A protein surface that mixes exposed aromatic rings with charges of both signs poses a double problem: a binder must cover the rings while giving each nearby charge a tolerable neighbor. The site on the YjbR protein from Actinomycetes was of this kind, with tyrosines and a tryptophan lying among arginines, glutamates and a lysine. Every structure and effect described here was computed by a predictive model, and none was measured in a laboratory.

The target had this sequence: MAVGSEGFFSLVRRLAEVKRLDRREYSAFEVRGVKFAYHWPRTETVGLKQLLSEQLALVAERPDVFEPQYAIAGFGWVVVRLDGVEADELAELLYEAWRLSAPEQLVEQEPDWASAPPVLG

The starting binder was a nanobody: EVQLVESGGGVVQPGRSLRLSCAASGFDIKEHFMHWVRQAPGKGLEWIGNINFEGFTQYNPSLKSLVTISRDDSTNTLYLQMNSLRAEDTAIYYCARSYPPTPNSKIDYWGKGTLVTVSS

Structure prediction before any mutation:
Amino acid sequence: MAVGSEGFFSLVRRLAEVKRLDRREYSAFEVRGVKFAYHWPRTETVGLKQLLSEQLALVAERPDVFEPQYAIAGFGWVVVRLDGVEADELAELLYEAWRLSAPEQLVEQEPDWASAPPVLG
Amino acid sequence: EVQLVESGGGVVQPGRSLRLSCAASGFDIKEHFMHWVRQAPGKGLEWIGNINFEGFTQYNPSLKSLVTISRDDSTNTLYLQMNSLRAEDTAIYYCARSYPPTPNSKIDYWGKGTLVTVSS
Repeated sequence: MAVGSEGFFSLVRRLAEVKRLDRREYSAFEVRGVKFAYHWPRTETVGLKQLLSEQLALVAERPDVFEPQYAIAGFGWVVVRLDGVEADELAELLYEAWRLSAPEQLVEQEPDWASAPPVLG
Repeated sequence: EVQLVESGGGVVQPGRSLRLSCAASGFDIKEHFMHWVRQAPGKGLEWIGNINFEGFTQYNPSLKSLVTISRDDSTNTLYLQMNSLRAEDTAIYYCARSYPPTPNSKIDYWGKGTLVTVSS
């Protein structure tokens, strides 16, 4: 089932120590001061931090759903169309973005997130 | 109303430098990817580069050593610094906005352009 903006927010709320920063045109999401996700309501898209190799793979496999944003220091940000991904896939991508940004100690406290995608409802 | 107004164009001699400005109104440029694009006479559009909402820049690889994009958030103004200008840099230069900000994002608003002529 495709995910909407509220589905994305529901997934984000399950992640530890996430702060949401609202701007006129988008929201940013950070953990311990490190940004890992963006949400653009007008287009119902999200931007997610990924390893560069994963960004390239996502875009190559489904270029109608994933668009590259930019790459820095081994990371490649990807823009995701929410209407083109399943909840479990978005949950995995979102968790990875958070994990890449959160301190190791915090990540070790949240080991169960990656084992079961949430059911949106 | 969204407006993008470029300025700073004109006639310049080869080898010189030029800085273009783009005054934005009706939105906050730090919330978008802002782009510079040019079109030489009789040619298609050529993307120069962009600056994102975090301040990171990306450039067309063929132009990377010749241009610098920056912005001033307090004046809502985008800049393009061009160095070592050549005749082939003669073009209309546009600033543009995209939403969401990706390399392949659709430009949702264009400025009117400013003409740069590089001529001896």

Residues are numbered sequentially along each chain, not by an antibody scheme. Each round made one or two swaps in the binding loops (CDR1, CDR2 and CDR3) of the parent, the best design so far, and was judged against it.

Round 1 combined E31Y+Q58R, and predicted affinity fell. In CDR1, Glu31 had lain along the target loop from Arg23 to Tyr26, hydrogen bonding to its backbone at Arg24 and Glu25, while Gln58 in CDR2 only grazed the target. The variant could not be placed reliably. Loss of the backbone bonds was a plausible cause, but the swaps were not tested separately.

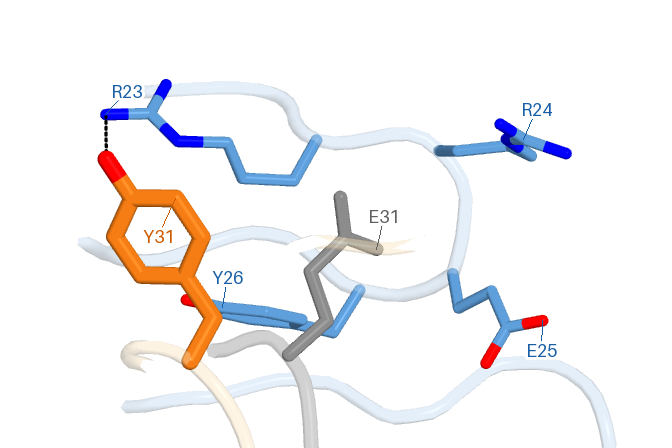
E31Y is shown with the old side chain gray, the new one orange, and target Arg23 through Tyr26 blue. Here and below, any dashes link polar atoms that lie close in one sampled model; only those that persist from model to model count as bonds in the text.

Round 2 made the CDR3 swap Y99R, which was predicted to impair binding. Tyr99 had rested against target Glu25, Trp40, Arg42 and Thr43, with hydrogen bonds to the backbone of Glu25 and Arg42. No dependable arrangement emerged for arginine, which suggested that it could not replace the ring in this parent.

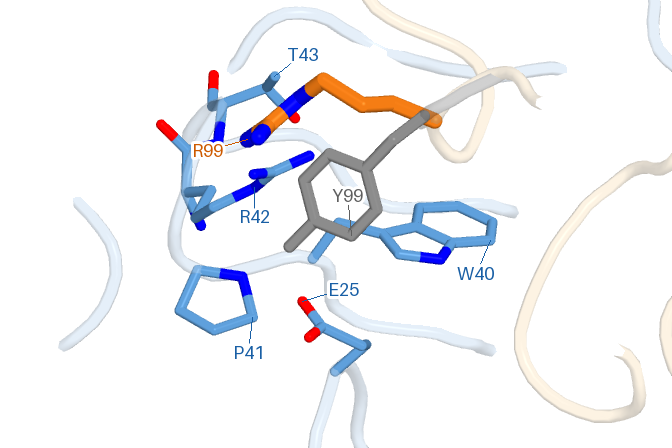
Y99R is laid onto the parent's pose beside target Glu25, Trp40, Arg42 and Thr43.

In round 3, F53Y+E54Y gave a far poorer predicted binder. In CDR2, Phe53 had nestled among target Tyr26, Tyr38 and Trp40, while Glu54 formed a salt bridge with target Lys35 and a hydrogen bond to Tyr38. The pair removed a charge and added bulk beside an aromatic cluster. Either might have been costly, and the modelled complex was too uncertain to say which.

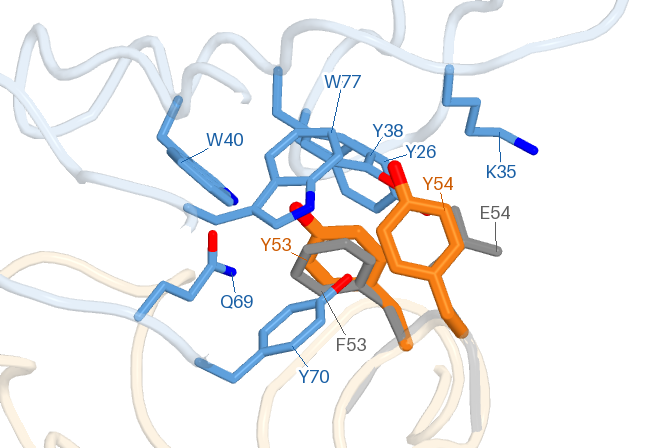
F53Y+E54Y is laid onto the parent's pose near target Tyr26, Lys35, Tyr38 and Trp40.

Round 4 tested P101Y in CDR3, a swap expected to reduce affinity. Pro101 had leaned on target Trp40, and its backbone had hydrogen bonded to target Gln69. The variant had no trustworthy placement. Proline is compact and restricts the backbone, so tyrosine may have disturbed both the fit and the loop's shape.

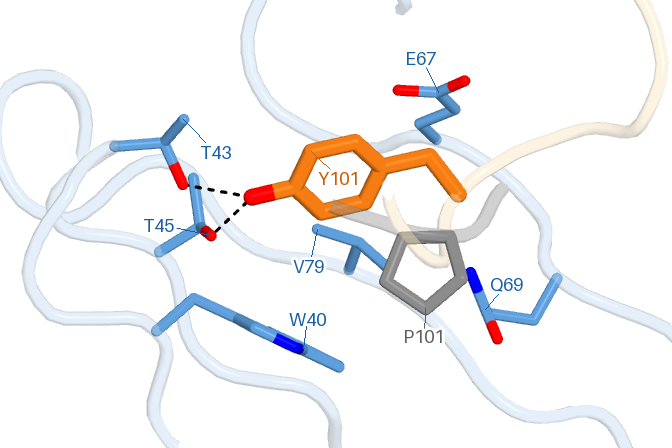
P101Y is shown among target residues including Trp40, Gln69 and Val79.

With S105G in round 5, predicted affinity stayed about the same. Ser105 in CDR3 had made no lasting contact, and glycine only brushed target Glu67. Binder Phe33 gained contact with target Tyr70 without evident benefit, and the starting design remained the parent.

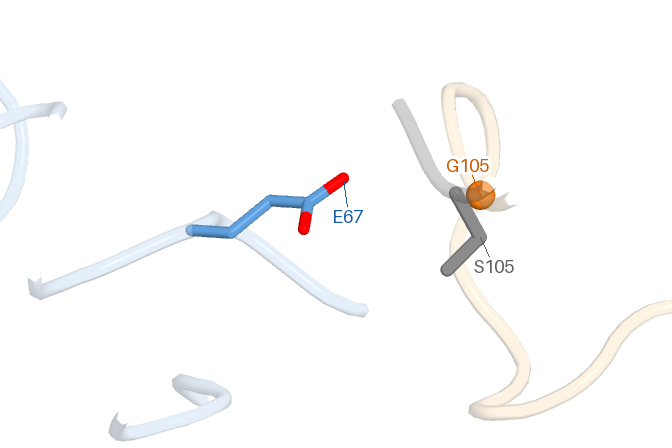
S105G is shown near target Glu67.

Round 6 introduced K30E in CDR1, and predicted affinity rose. Lys30 had held a positive charge close to target Arg23, whereas glutamate formed a salt bridge with it. Binder Glu31 also paired with Arg23, Pro101 reached target Val79, and Arg97 no longer sat near target Arg42, although Pro100 lost touch with target Thr43. Turning repulsion into attraction was the simplest explanation, and K30E was carried forward.

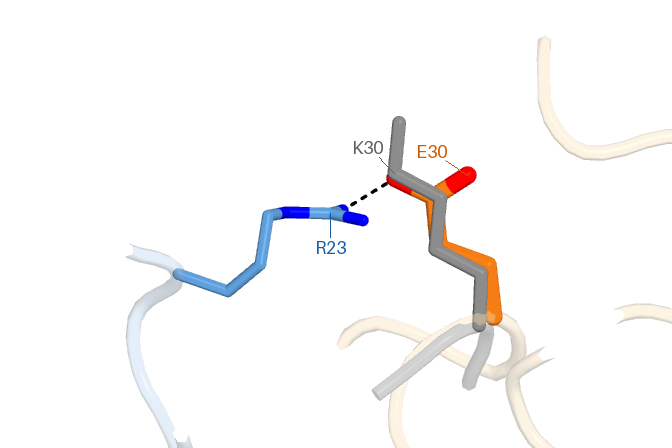
K30E is shown beside target Arg23.

Round 7 applied Y99R to this new parent, and predicted affinity fell sharply. Here Tyr99 had lain against target Arg42 and Thr43, and the variant yielded no reliable complex. Trading that packing for a positive charge near Arg42 may have been costly in this setting.

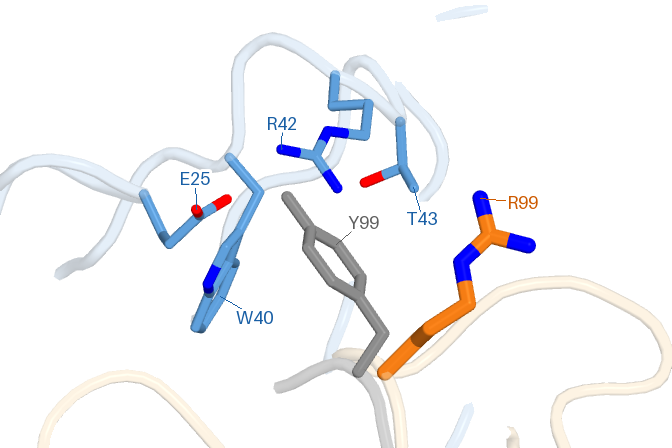
Y99R is overlaid on the parent's pose with target Glu25, Trp40, Arg42 and Thr43.

P101F, in round 8, was predicted to impair binding severely. Pro101 had touched target Trp40 and Val79 while keeping its backbone bond to Gln69, and the phenylalanine variant could not be positioned with confidence. Since phenylalanine lacks tyrosine's hydroxyl, the shared difficulty seemed to be the large ring or the loss of proline.

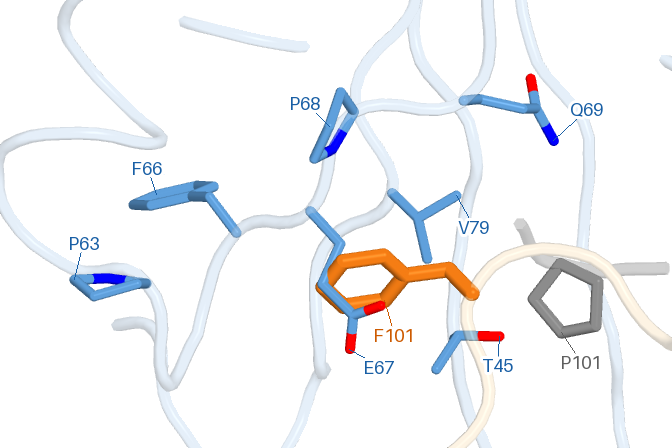
P101F is laid onto the parent's pose near target Glu67, Pro68, Gln69 and Val79.

Round 9 paired F33A+Y99R and left predicted affinity essentially unchanged. Phe33 in CDR1 had skimmed target Gln69, and alanine made no steady contact. Arg99 now formed a salt bridge with target Glu25 while lying against the like-charged Arg42. Comparison with round 7 showed that F33A offset the arginine's penalty, though the contacts did not reveal how. Neither swap was kept.

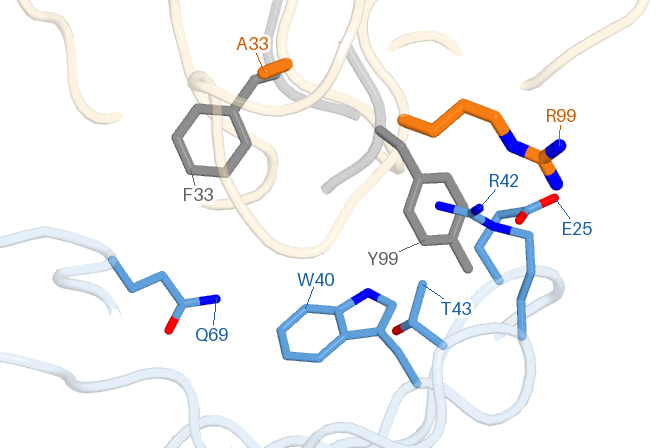
F33A+Y99R is shown with target Glu25, Trp40, Arg42, Thr43 and Gln69.

In round 10, P100G produced a better predicted binder. Pro100 in CDR3 had packed against target Trp40, which glycine scarcely reached, and binder Tyr99 shifted its contact from target Thr43 to Glu25. Because direct packing was lost, the benefit probably came from the backbone, where glycine permits conformations that proline forbids. P100G joined the parent.

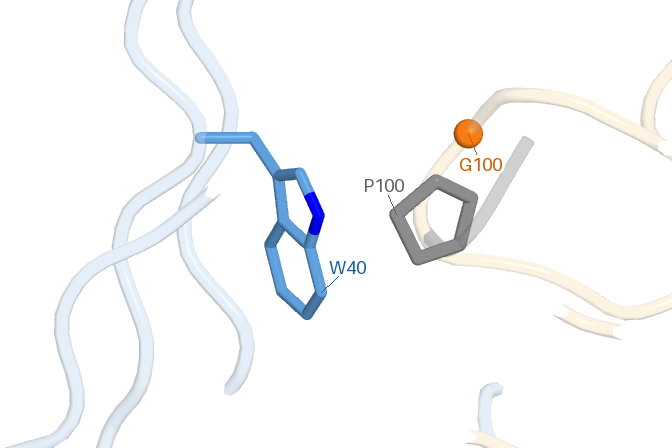
P100G is shown beside target Trp40.

Round 11 tried T102R in CDR3, and predicted affinity fell. Thr102 had hydrogen bonded to target Glu67 and touched both it and Val79. Arginine kept both neighbors and made a salt bridge with Glu67, so the contacts alone did not explain the result. The cost of ordering and desolvating a long charged side chain may have outweighed the attraction.

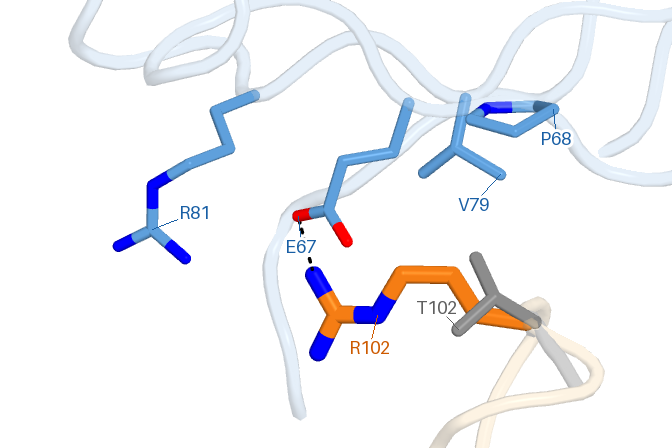
T102R is shown with target Glu67, Pro68, Val79 and Arg81.

The swap in round 12, E54I, was expected to reduce affinity. Isoleucine preserved Glu54's contact with target Tyr70 but gave up the salt bridge to Lys35 and the hydrogen bond to Tyr38. Binder Pro103 also lost target Gln69, while Tyr99 regained target Thr43. A hydrocarbon side chain apparently could not stand in for a carboxylate with well-placed polar partners.

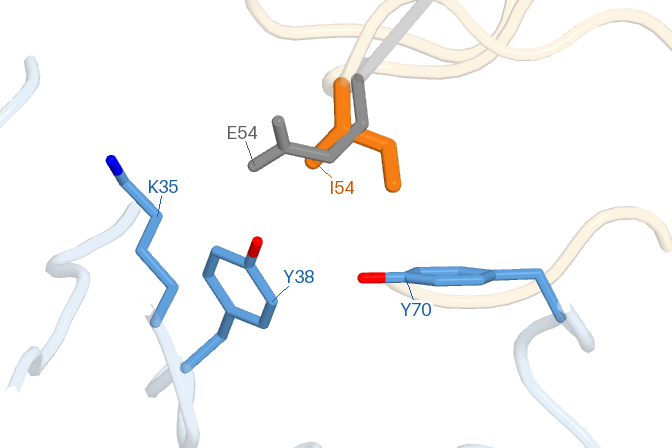
E54I is shown with target Lys35, Tyr38 and Tyr70.

Round 13 made P101L, a far poorer predicted binder. Proline's contacts with target Trp40, Val79 and Gln69 gave way to a complex too uncertain to interpret. An aliphatic replacement had now fared badly alongside the aromatic ones, suggesting that proline's small size or backbone constraint mattered more than hydrophobicity.

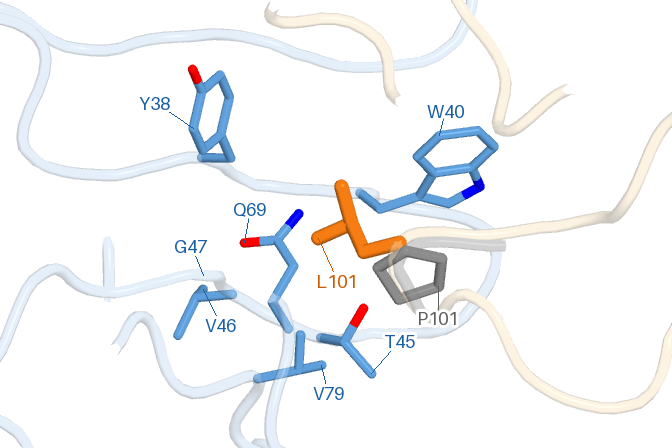
P101L is shown among target residues including Tyr38, Trp40, Gln69 and Val79.

Round 14 combined F56Y+T102S, which was predicted to improve binding. In CDR2, Tyr56 covered target Tyr70 and Ile72 as phenylalanine had. In CDR3, Ser102 retained the hydrogen bond to target Glu67, lost contact with Val79 and added a hydrogen bond to the backbone of target Pro68. That bond offered a possible explanation, but neither swap was isolated, and both were carried forward.

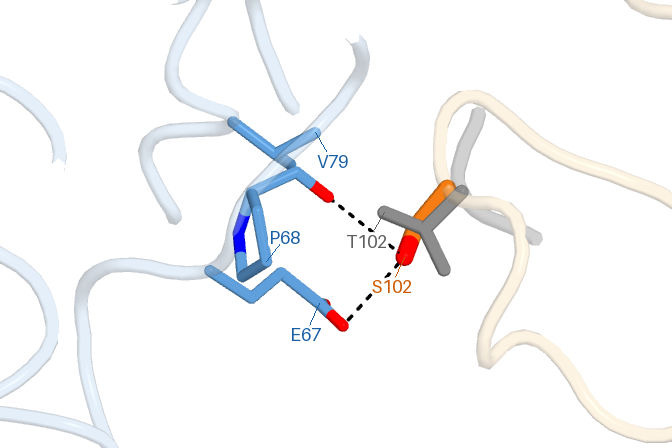
T102S is shown with target Glu67, Pro68 and Val79.

With G100F in round 15, predicted affinity fell. Glycine had lightly touched target Trp40, and the much larger phenylalanine merely grazed target Thr43, although binder Phe33 gained packing against target Gln69. The ring thus bought little contact and, like proline, probably cost the loop useful freedom.

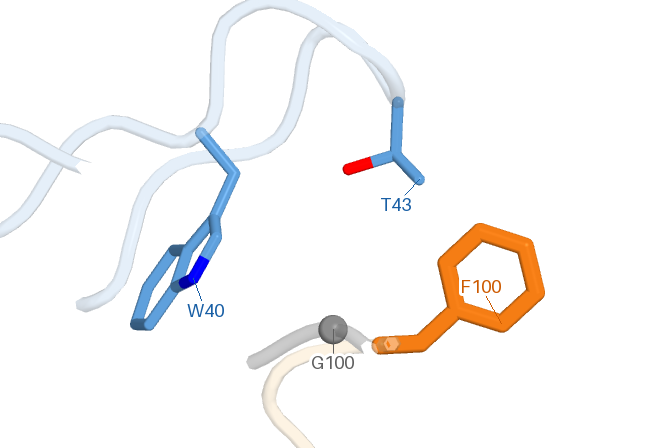
G100F is shown near target Trp40 and Thr43.

Round 16 returned to Y99R, and predicted affinity rose. Tyr99 had hydrogen bonded to target Glu25 and also contacted Trp40, Arg42 and Thr43. Arginine formed a salt bridge with Glu25 and lay against Arg42 despite their like charges, much as in round 9. Since that round the parent had acquired P100G, F56Y and T102S. The adjacent glycine may have helped arginine settle, but its role was not tested alone. Y99R was retained.

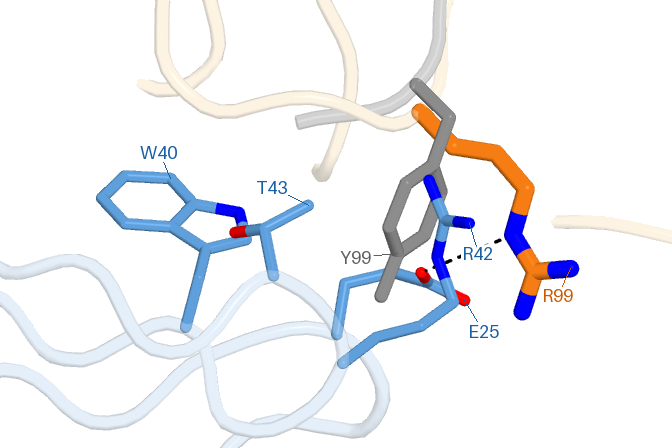
Y99R is shown with target Glu25, Trp40, Arg42 and Thr43.

Round 17 introduced N52D in CDR2, which was expected to reduce affinity greatly. Asn52 had made only glancing contact with target Tyr70, and the variant had no reliable placement, so the contacts left the effect unexplained. The amide may have supported the loop, or a new negative charge near binder Glu54 may have been unfavorable.

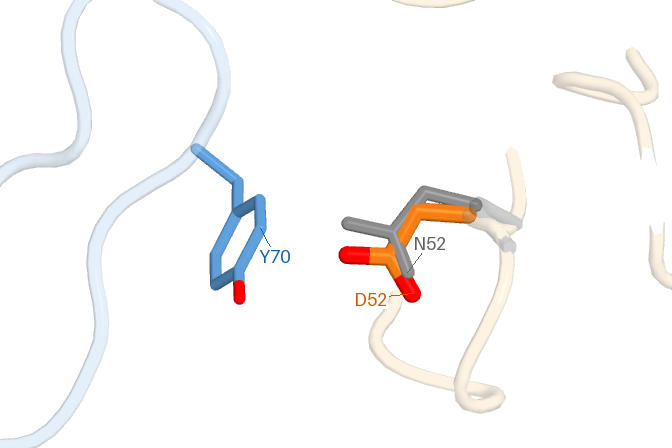
N52D is laid onto the parent's pose beside target Tyr70.

The best design overall came from round 16 and carried K30E+F56Y+Y99R+P100G+T102S. It was a far better predicted binder than the start, with a confidently modelled interface.

Its sequence was: EVQLVESGGGVVQPGRSLRLSCAASGFDIEEHFMHWVRQAPGKGLEWIGNINFEGYTQYNPSLKSLVTISRDDSTNTLYLQMNSLRAEDTAIYYCARSRGPSPNSKIDYWGKGTLVTVSS

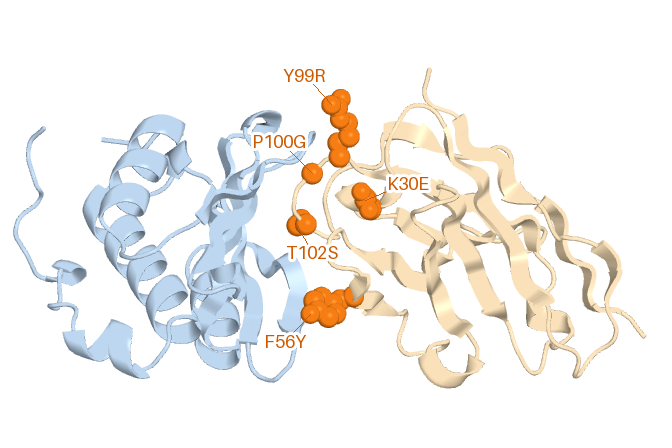
The whole final complex is shown with the target pale blue, the binder pale orange, and side chains that differ from the start as orange spheres.

Against this target, the predictions favored an aromatic center flanked by matched charges. In CDR1, that meant glutamate at position 30 facing target Arg23, with Glu31 holding the backbone of the same target loop. In CDR2, it meant Phe53 among target Tyr26, Tyr38 and Trp40, glutamate at position 54 for target Lys35 and Tyr38, and an aromatic ring at position 56 over target Tyr70 and Ile72.

In CDR3, they favored flexible glycine at position 100, compact proline at 101 against target Trp40 and Val79, and a small hydroxyl side chain at 102 for target Glu67. Arginine at 99, paired with target Glu25, was preferred only after other swaps were in place. The changes to avoid were bulk at binder positions 100 to 102, lysine at 30, aspartate at 52 and loss of the carboxylate at 54. A new salt bridge did not by itself guarantee higher predicted affinity, and each charge had to be judged in the design that carried it.